Side-chain substitutions in a nanobody designed against a HigA antitoxin

The target is a HigA family addiction module antidote from Alphaproteobacteria: MSDVAKLLKVSRQTLHAILREEAPVTPAMALRLGKLCGNGPDLWVNLQARYDLARLATELEDELATIPTLNAA

The starting nanobody is: EVQLVESGGGQVETGGSLRLSCQASGSTSDIYLMAWFRQRPGKEREFVATIAGISSITTYGSSVKGRFTISRDNAKSTVYLQMNSLKPEDTAVYYCYALTVDYISWGQGTQVTVSS

Predicted structure:
């Protein structure tokens, strides 16, 4: 029987926040989670990118509205 | 505690398709991520696909990307693995897996056999 938080040497609160997608996932943590879970770091890196984009899209909404989409050939 | 039961395995010809199911029971609200692993004859258990519990972000092992799709039905606490374009190399026992903050739970596995 394993305790995931203990194996990763983080608090249960920190791990819970990461798994609920409410806290960032550092590249080091992505590697640790990927090793522990056996699924590699890619899912965890993608979660971090999605977390950042969702947050920044909201924070930058007015700014993005002022940026045009350029017509490319 | 979380319990996982896989189903949907069987024998299929090369090029065929199968859909595996993994139904979770017990403390299913504690599940943050579900995945499929497989163990091919004489090999160690290897990663196949995973789906994150909230965002539904998926990743795949390189040998199955483009052919397999993981999906989830939260109302049924069930995760599926749609396997298309099956090859003899896909013959394995497929295991369901669930991650909680406290532990990892594994199913007992379901056999998939792809004949040439």
């Amino acid at each position: 029987m394993s305790d995931v938080a203990k194996l990763l040497k983080v608090s249960r609160q920190t791990l819970h926040a990461i798994l609920r997608e409410e806290a960032p996932v550092t590249p080091a943590m992505a590697l640790r989670l990927g090793k522990l879970c056996g699924n590699g770091p890619d899912l965890w890196v993608n979660l971090q990118a999605r977390y950042d984009l969702a947050r920044l899209a909201t924070e930058l909404e007015d700014e993005l509205a002022t940026i045009p989409t350029l017509n490319a050939a | 505690e979380v319990q996982l039961v896989e189903s949907g395995g069987g024998q299929v010809e090369t090029g065929g398709s199968l859909r595996l199911s993994c139904q979770a029971s017990g403390s299913t609200s504690d599940i943050y991520l579900m995945a499929w692993f497989r163990q091919r004859p004489g090999k160690e258990r290897e990663f196949v696909a995973t789906i994150a519990g909230i965002s539904s972000i998926t990743t795949y092992g390189s040998s199955v990307k483009g052919r397999f799709t993981i999906s989830r039905d939260n109302a049924k606490s069930t995760v599926y693995l749609q396997m298309n374009s099956l090859k003899p190399e896909d013959t394995a026992v497929y295991y369901c897996y669930a991650l909680t903050v406290d532990y990892i739970s594994w199913g007992q596995g379901t056999q998939v056999t792809v004949s040439s």

The site comprises target helix residues Val4, Ala5, Arg12, Leu15, His16, Leu19, Arg20, Leu36, Cys37, Leu43, Trp44, Asn46, Leu47 and Arg50, and loop residues Ser2, Asp3, Glu21, Gly38 and Asn39. All structures and binding outcomes are predictions from modelled interfaces, not measurements. Numbering is sequential along each chain, rather than by an antibody scheme. Every substitution is made in the binder, and each design is compared with its parent, the best design so far. The first parent, the starting nanobody, has no reliably modelled pose.

Ala52Ile in CDR2 and Val101Asp in CDR3 leave the nanobody a weaker predicted binder. Neither it nor its parent docks convincingly, so contacts cannot explain the difference.

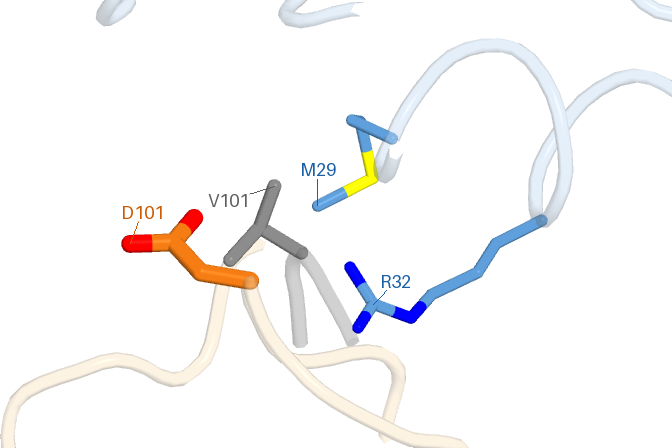
Val101Asp with target Met29 and Arg32, the old binder laid onto the new pose; close-ups show old side chains gray, new ones orange and target residues blue. Dashes in these pictures mark polar contacts in a single prediction; the text follows the consensus of the predictions, so the two can differ.

With Ala52Gln, Ile57Lys and Val101Leu in place, the binder is predicted to underperform the parent. Its placement is again too uncertain to interpret, and the starting sequence is kept.

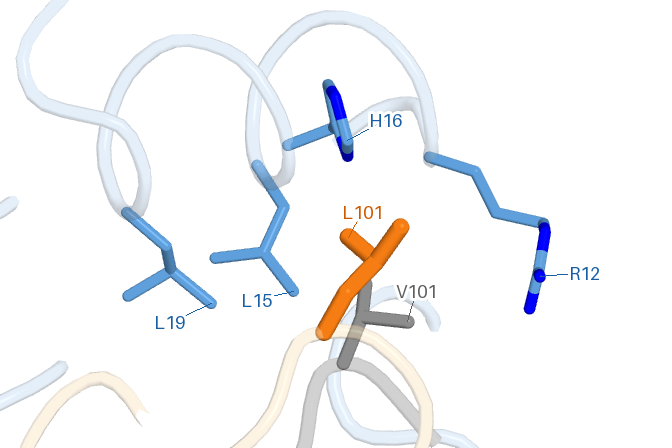
Val101Leu with target Arg12, Leu15, His16 and Leu19.

The modelled outcome for Thr50Ser, in CDR2, is a gain. A credible pose emerges, with Ser50 lying against target Asn39 and hydrogen bonding to it. Serine keeps threonine's hydroxyl but lacks its methyl, which may let the hydroxyl approach more easily. This design becomes the parent.

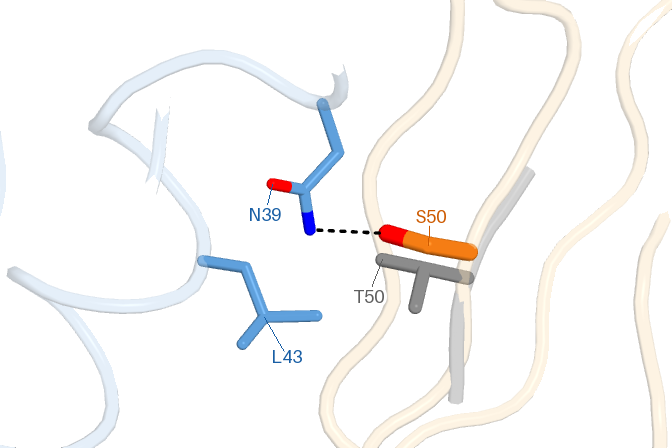
Thr50Ser with target Asn39 and Leu43.

Tyr32Val, Ser55Tyr and Tyr97Val give what is predicted to be a much worse binder. No dependable pose survives. In the parent, Tyr32 of CDR1 hydrogen bonds to target His16 and packs against His16, Leu19 and Arg20, while Ser55 bonds to target Glu21 and Tyr97 to the backbone of target Cys37. Valine offers neither tyrosine's reach nor its hydroxyl, though no single change can be blamed.

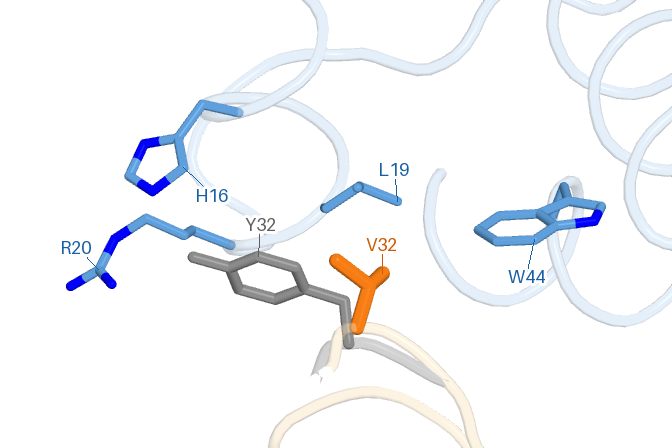
Tyr32Val with target His16, Leu19, Arg20 and Trp44, the variant laid onto the earlier design's pose.

The variant with Tyr97Gln, Leu99Met and Tyr103Lys, all in CDR3, shows improved predicted binding. Gln97 preserves the hydrogen bond to the target Cys37 backbone without a ring. Flexible Met99 retains leucine's packing on target Val4, Cys37 and Trp44 and also reaches Leu19, whereas Lys103 gives up packing on target Met1. Elsewhere, binder Tyr32 gains a hydrogen bond to target Arg20, and Val101 a backbone bond to target Ala5. All three substitutions are carried forward.

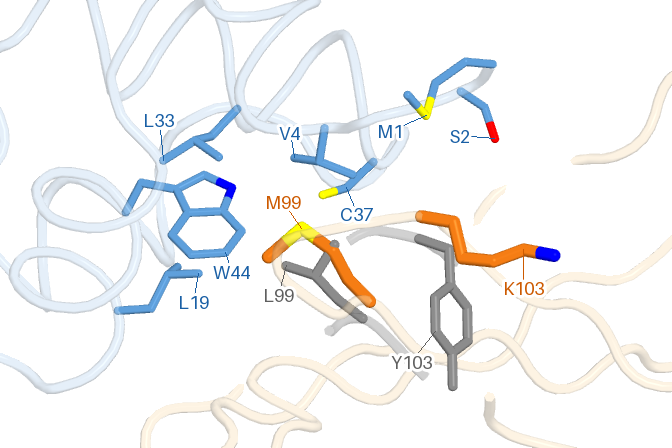
Leu99Met and Tyr103Lys with target Met1, Val4, Leu19, Cys37 and Trp44.

Tyr32Glu and Leu33Ile leave the nanobody a far weaker predicted binder. It no longer docks reliably. Glutamate puts a charge where the ring lay across target His16, Leu19 and Arg20, and branched isoleucine may fit poorly where leucine met target Cys37, Leu43 and Trp44.

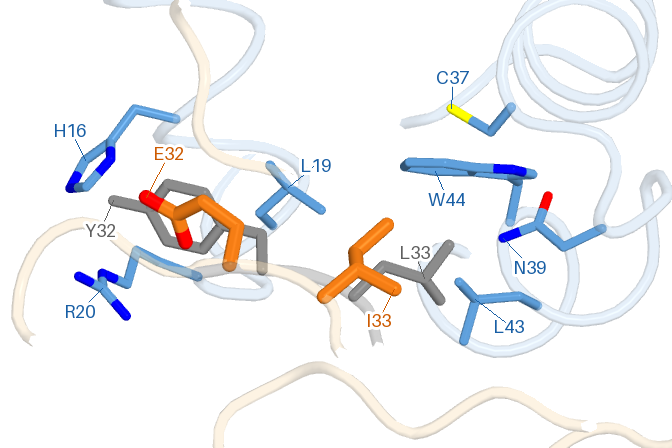
Tyr32Glu and Leu33Ile with target His16, Leu19, Arg20, Cys37, Leu43 and Trp44.

With Ser55Arg and Ile104Val, the binder is expected to fall far below the parent. Ser55 hydrogen bonds to target Glu21, but arginine loses that bond and brings a positive charge close to target Arg50. The shorter Val104 gives up isoleucine's packing on target Leu36 and Cys37. Repulsion and lost packing plausibly both contribute.

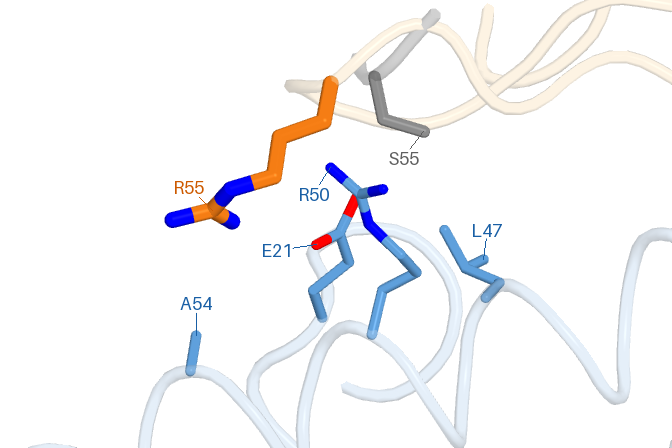
Ser55Arg with target Glu21, Leu47 and Arg50.

The computed outcome for Thr59Asn with Gln97Trp is a large loss. Asn59 gains a hydrogen bond to the target Asn39 backbone, but Trp97 merely rests on target Cys37, without glutamine's bond. Binder Ile104 also loses its packing, and Tyr32 its bond to target Arg20, suggesting that the bulky indole may disturb the wider interface.

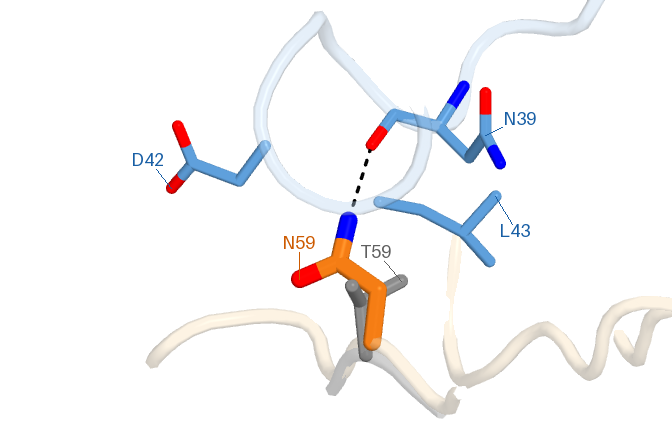
Thr59Asn with target Asn39, Asp42 and Leu43.

Ala52Leu, Gly53Ile and Ile57Leu, all in CDR2, give what is predicted to be a better binder. Alanine reaches only target Leu43, whereas Leu52 extends to Trp44 and Leu47, although binder Leu33 relinquishes target Leu43 and Trp44. Leu57 keeps packing on target Asn46, Leu47 and Arg50, and Ile53 makes no lasting contact. Fuller coverage of this hydrophobic patch is a likely explanation, and all three pass into the parent.

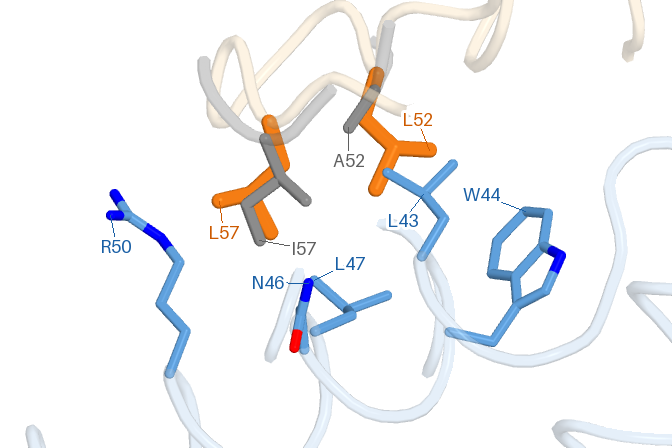
Ile57Leu and Ala52Leu with target Leu43, Trp44, Asn46, Leu47 and Arg50.

The Tyr32Lys, Ser50Asn and Asp102Ser variant shows sharply reduced predicted binding. Asn50 still bonds to target Asn39, but Lys32 keeps only the contact with target Leu19. Ser102 retains the backbone bond to target Val4 and forfeits the salt bridge to Arg12. Relieving the like-charge approach to target Asp3 apparently does not compensate.

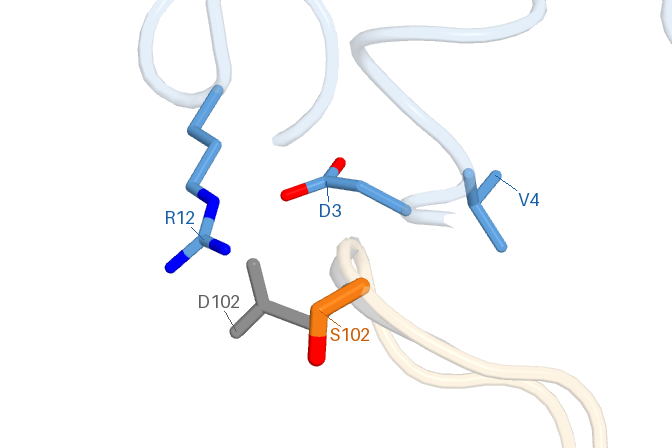
Asp102Ser with target Asp3, Val4 and Arg12.

Ser50Thr and Ser55Ile leave the nanobody a weaker predicted binder. Ile55 adds packing on target Glu21, while Thr50 presses on target Asn39 and Leu43 without serine's hydrogen bond. This agrees with the earlier preference for serine at position 50, although isoleucine between charged residues may also be costly.

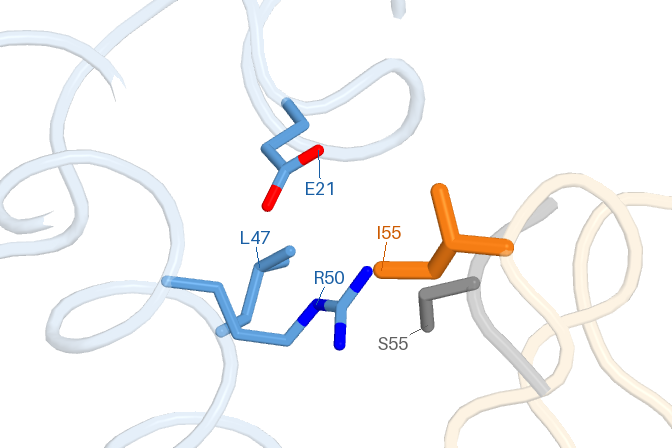
Ser55Ile with target Glu21, Leu47 and Arg50.

With Ser55Gly, Leu57Gly and Thr59Val, the binder is predicted to trail the parent. Val59 meets target Leu43 as threonine does, but the glycines abandon side-chain packing on target Asn46, Leu47 and Arg50. They may also make CDR2 more flexible and costlier to order on binding.

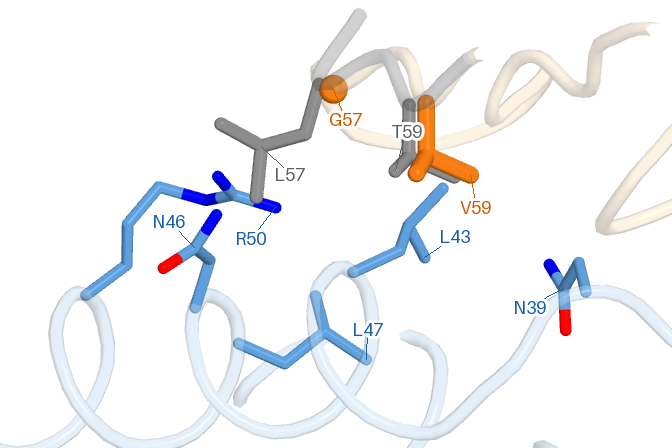
Leu57Gly and Thr59Val with target Asn39, Leu43, Asn46, Leu47 and Arg50.

The predicted outcome for Thr58Leu with Lys103His is essentially no change. Either residue at position 58 only grazes target Leu43, and His103 trades packing on target Met1 for glancing contact with Ser2 and Val4. Both positions seem peripheral, and the parent is retained.

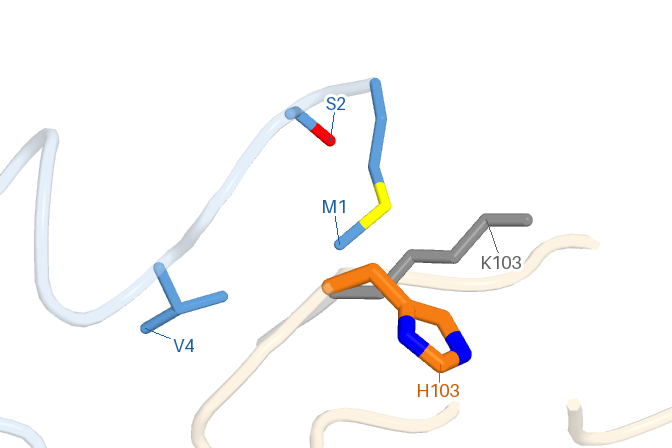
Lys103His with target Met1, Ser2 and Val4.

Leu52Gly and Thr58Phe give what is modelled as a worse binder. Phe58 remains marginal, while Gly52 vacates the patch of target Leu43, Trp44 and Leu47. Binder Leu33 and Leu57 take up some of these contacts, but apparently cannot replace Leu52.

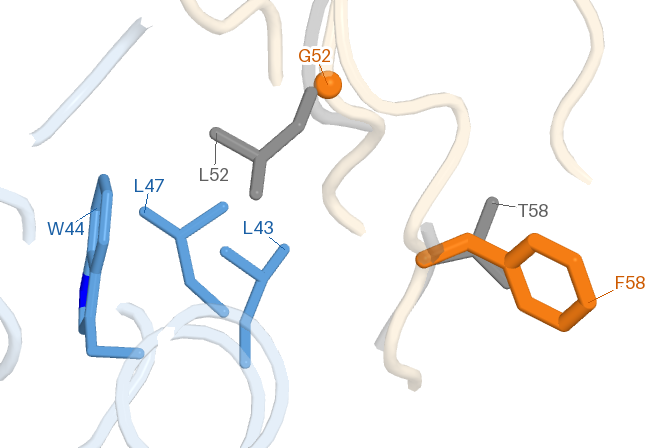
Leu52Gly and Thr58Phe with target Leu43, Trp44 and Leu47.

The Leu33Val variant shows reduced predicted binding. Valine touches target Trp44 in place of Cys37, and a new bond from binder Ser55 to target Glu21 does not offset the change. As this substitution stands alone, it suggests that leucine's length or shape matters here.

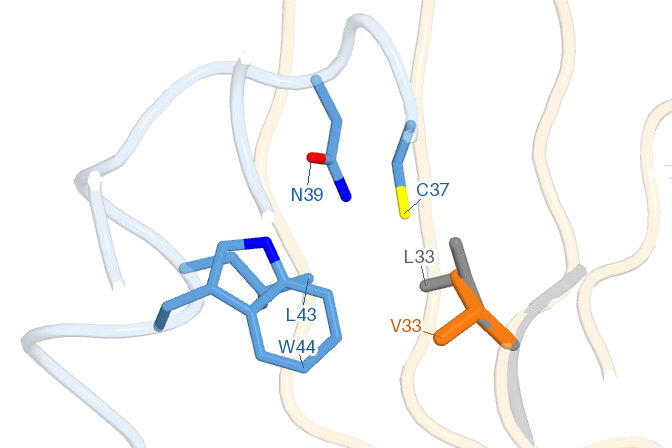
Leu33Val with target Cys37, Asn39, Leu43 and Trp44.

Tyr32Ala, Ile54Trp and Leu57Phe leave the nanobody a much weaker predicted binder. Phe57 keeps leucine's contacts, and Trp54 spreads across target His16, Leu19 and Arg20, the surface Tyr32 covers in the parent. Tyrosine's hydrogen bonds are not restored, however, and the bond from binder Ser50 to target Asn39 disappears. Aromatic bulk alone seems insufficient.

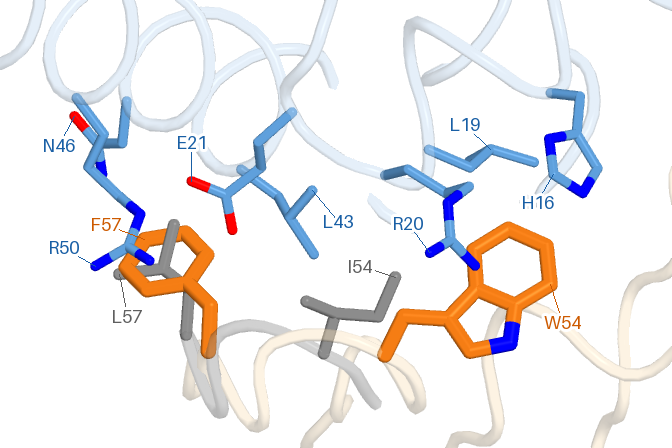
Leu57Phe and Ile54Trp with target His16, Leu19, Arg20, Asn46 and Arg50.

With Asp30Val and Ile54Leu, the binder is predicted to outbind the parent. Position 30 in CDR1 has no persistent target contact before or after, Leu54 packs on target Arg20 as isoleucine does, and binder Met99 loses target Cys37. The contacts do not explain the gain. Both substitutions are retained.

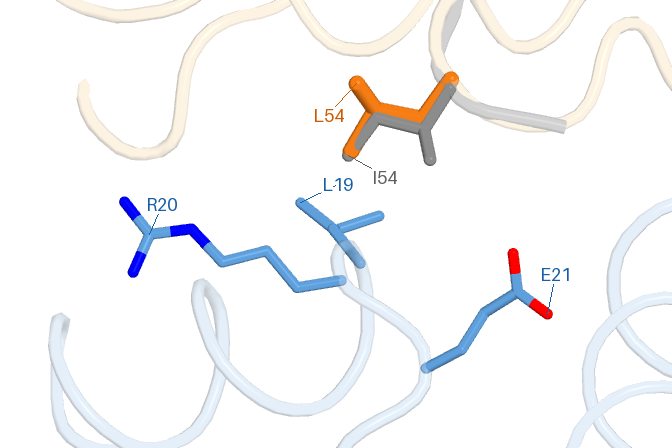
Ile54Leu with target Leu19, Arg20 and Glu21.

The modelled outcome for Ser50Arg, Thr59Gly and Asp102Glu is a large loss. Glu102 preserves the salt bridge to target Arg12, and the new binder Arg50 bonds to the target Asn39 backbone. However, Gly59 loses target Leu43, and binder Leu33 loses target Cys37. The lost packing, or crowding by arginine, may be responsible.

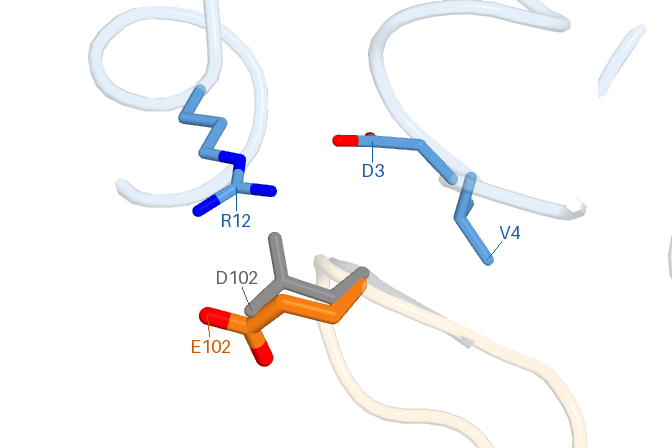
Asp102Glu with target Asp3, Val4 and Arg12.

The best design carries Asp30Val, Thr50Ser, Ala52Leu, Gly53Ile, Ile54Leu, Ile57Leu, Tyr97Gln, Leu99Met and Tyr103Lys. It has a confidently modelled interface and is predicted to bind far better than the starting nanobody.

Its sequence is: EVQLVESGGGQVETGGSLRLSCQASGSTSVIYLMAWFRQRPGKEREFVASILILSSLTTYGSSVKGRFTISRDNAKSTVYLQMNSLKPEDTAVYYCQAMTVDKISWGQGTQVTVSS

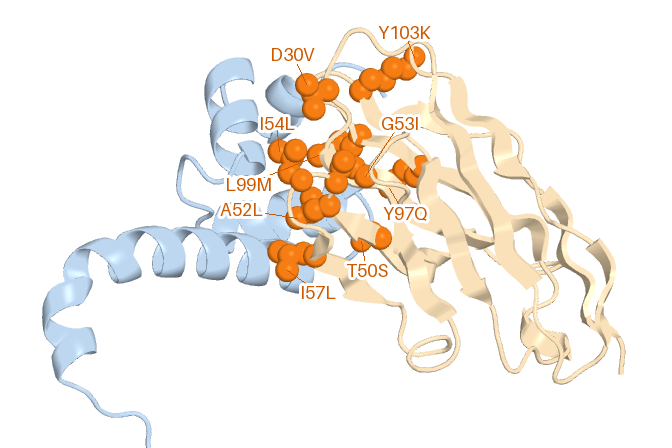
The final complex, with the target pale blue, the binder pale orange and side chains that differ from the start as orange spheres.

The predictions favor aliphatic packing supported by well-placed polar groups. Binder Leu52 and Leu57 cover the target surface from Leu43 to Arg50, Leu33 and Ile104 meet target Cys37, and Met99 lies on target Val4 and Leu19. Framework Phe37 and Phe47 rest on target Gly38 but remain untested. Binder Tyr32 supplies both a ring and a hydroxyl to target His16 and Arg20, and every design replacing it fares far worse, though always alongside other changes. The favored polar partners are a small Ser50 for target Asn39, Gln97 for the target Cys37 backbone and an acidic residue at 102 for target Arg12, next to backbone pairing between CDR3 and target Val4 and Ala5.

Binder positions 58 and 103 appear tolerant. The models argue against shortening Leu33 and, from combined substitutions only, against glycine at 52, 57 or 59, bulky residues at 50, tryptophan at 97, and a positive charge at 55 beside target Arg50.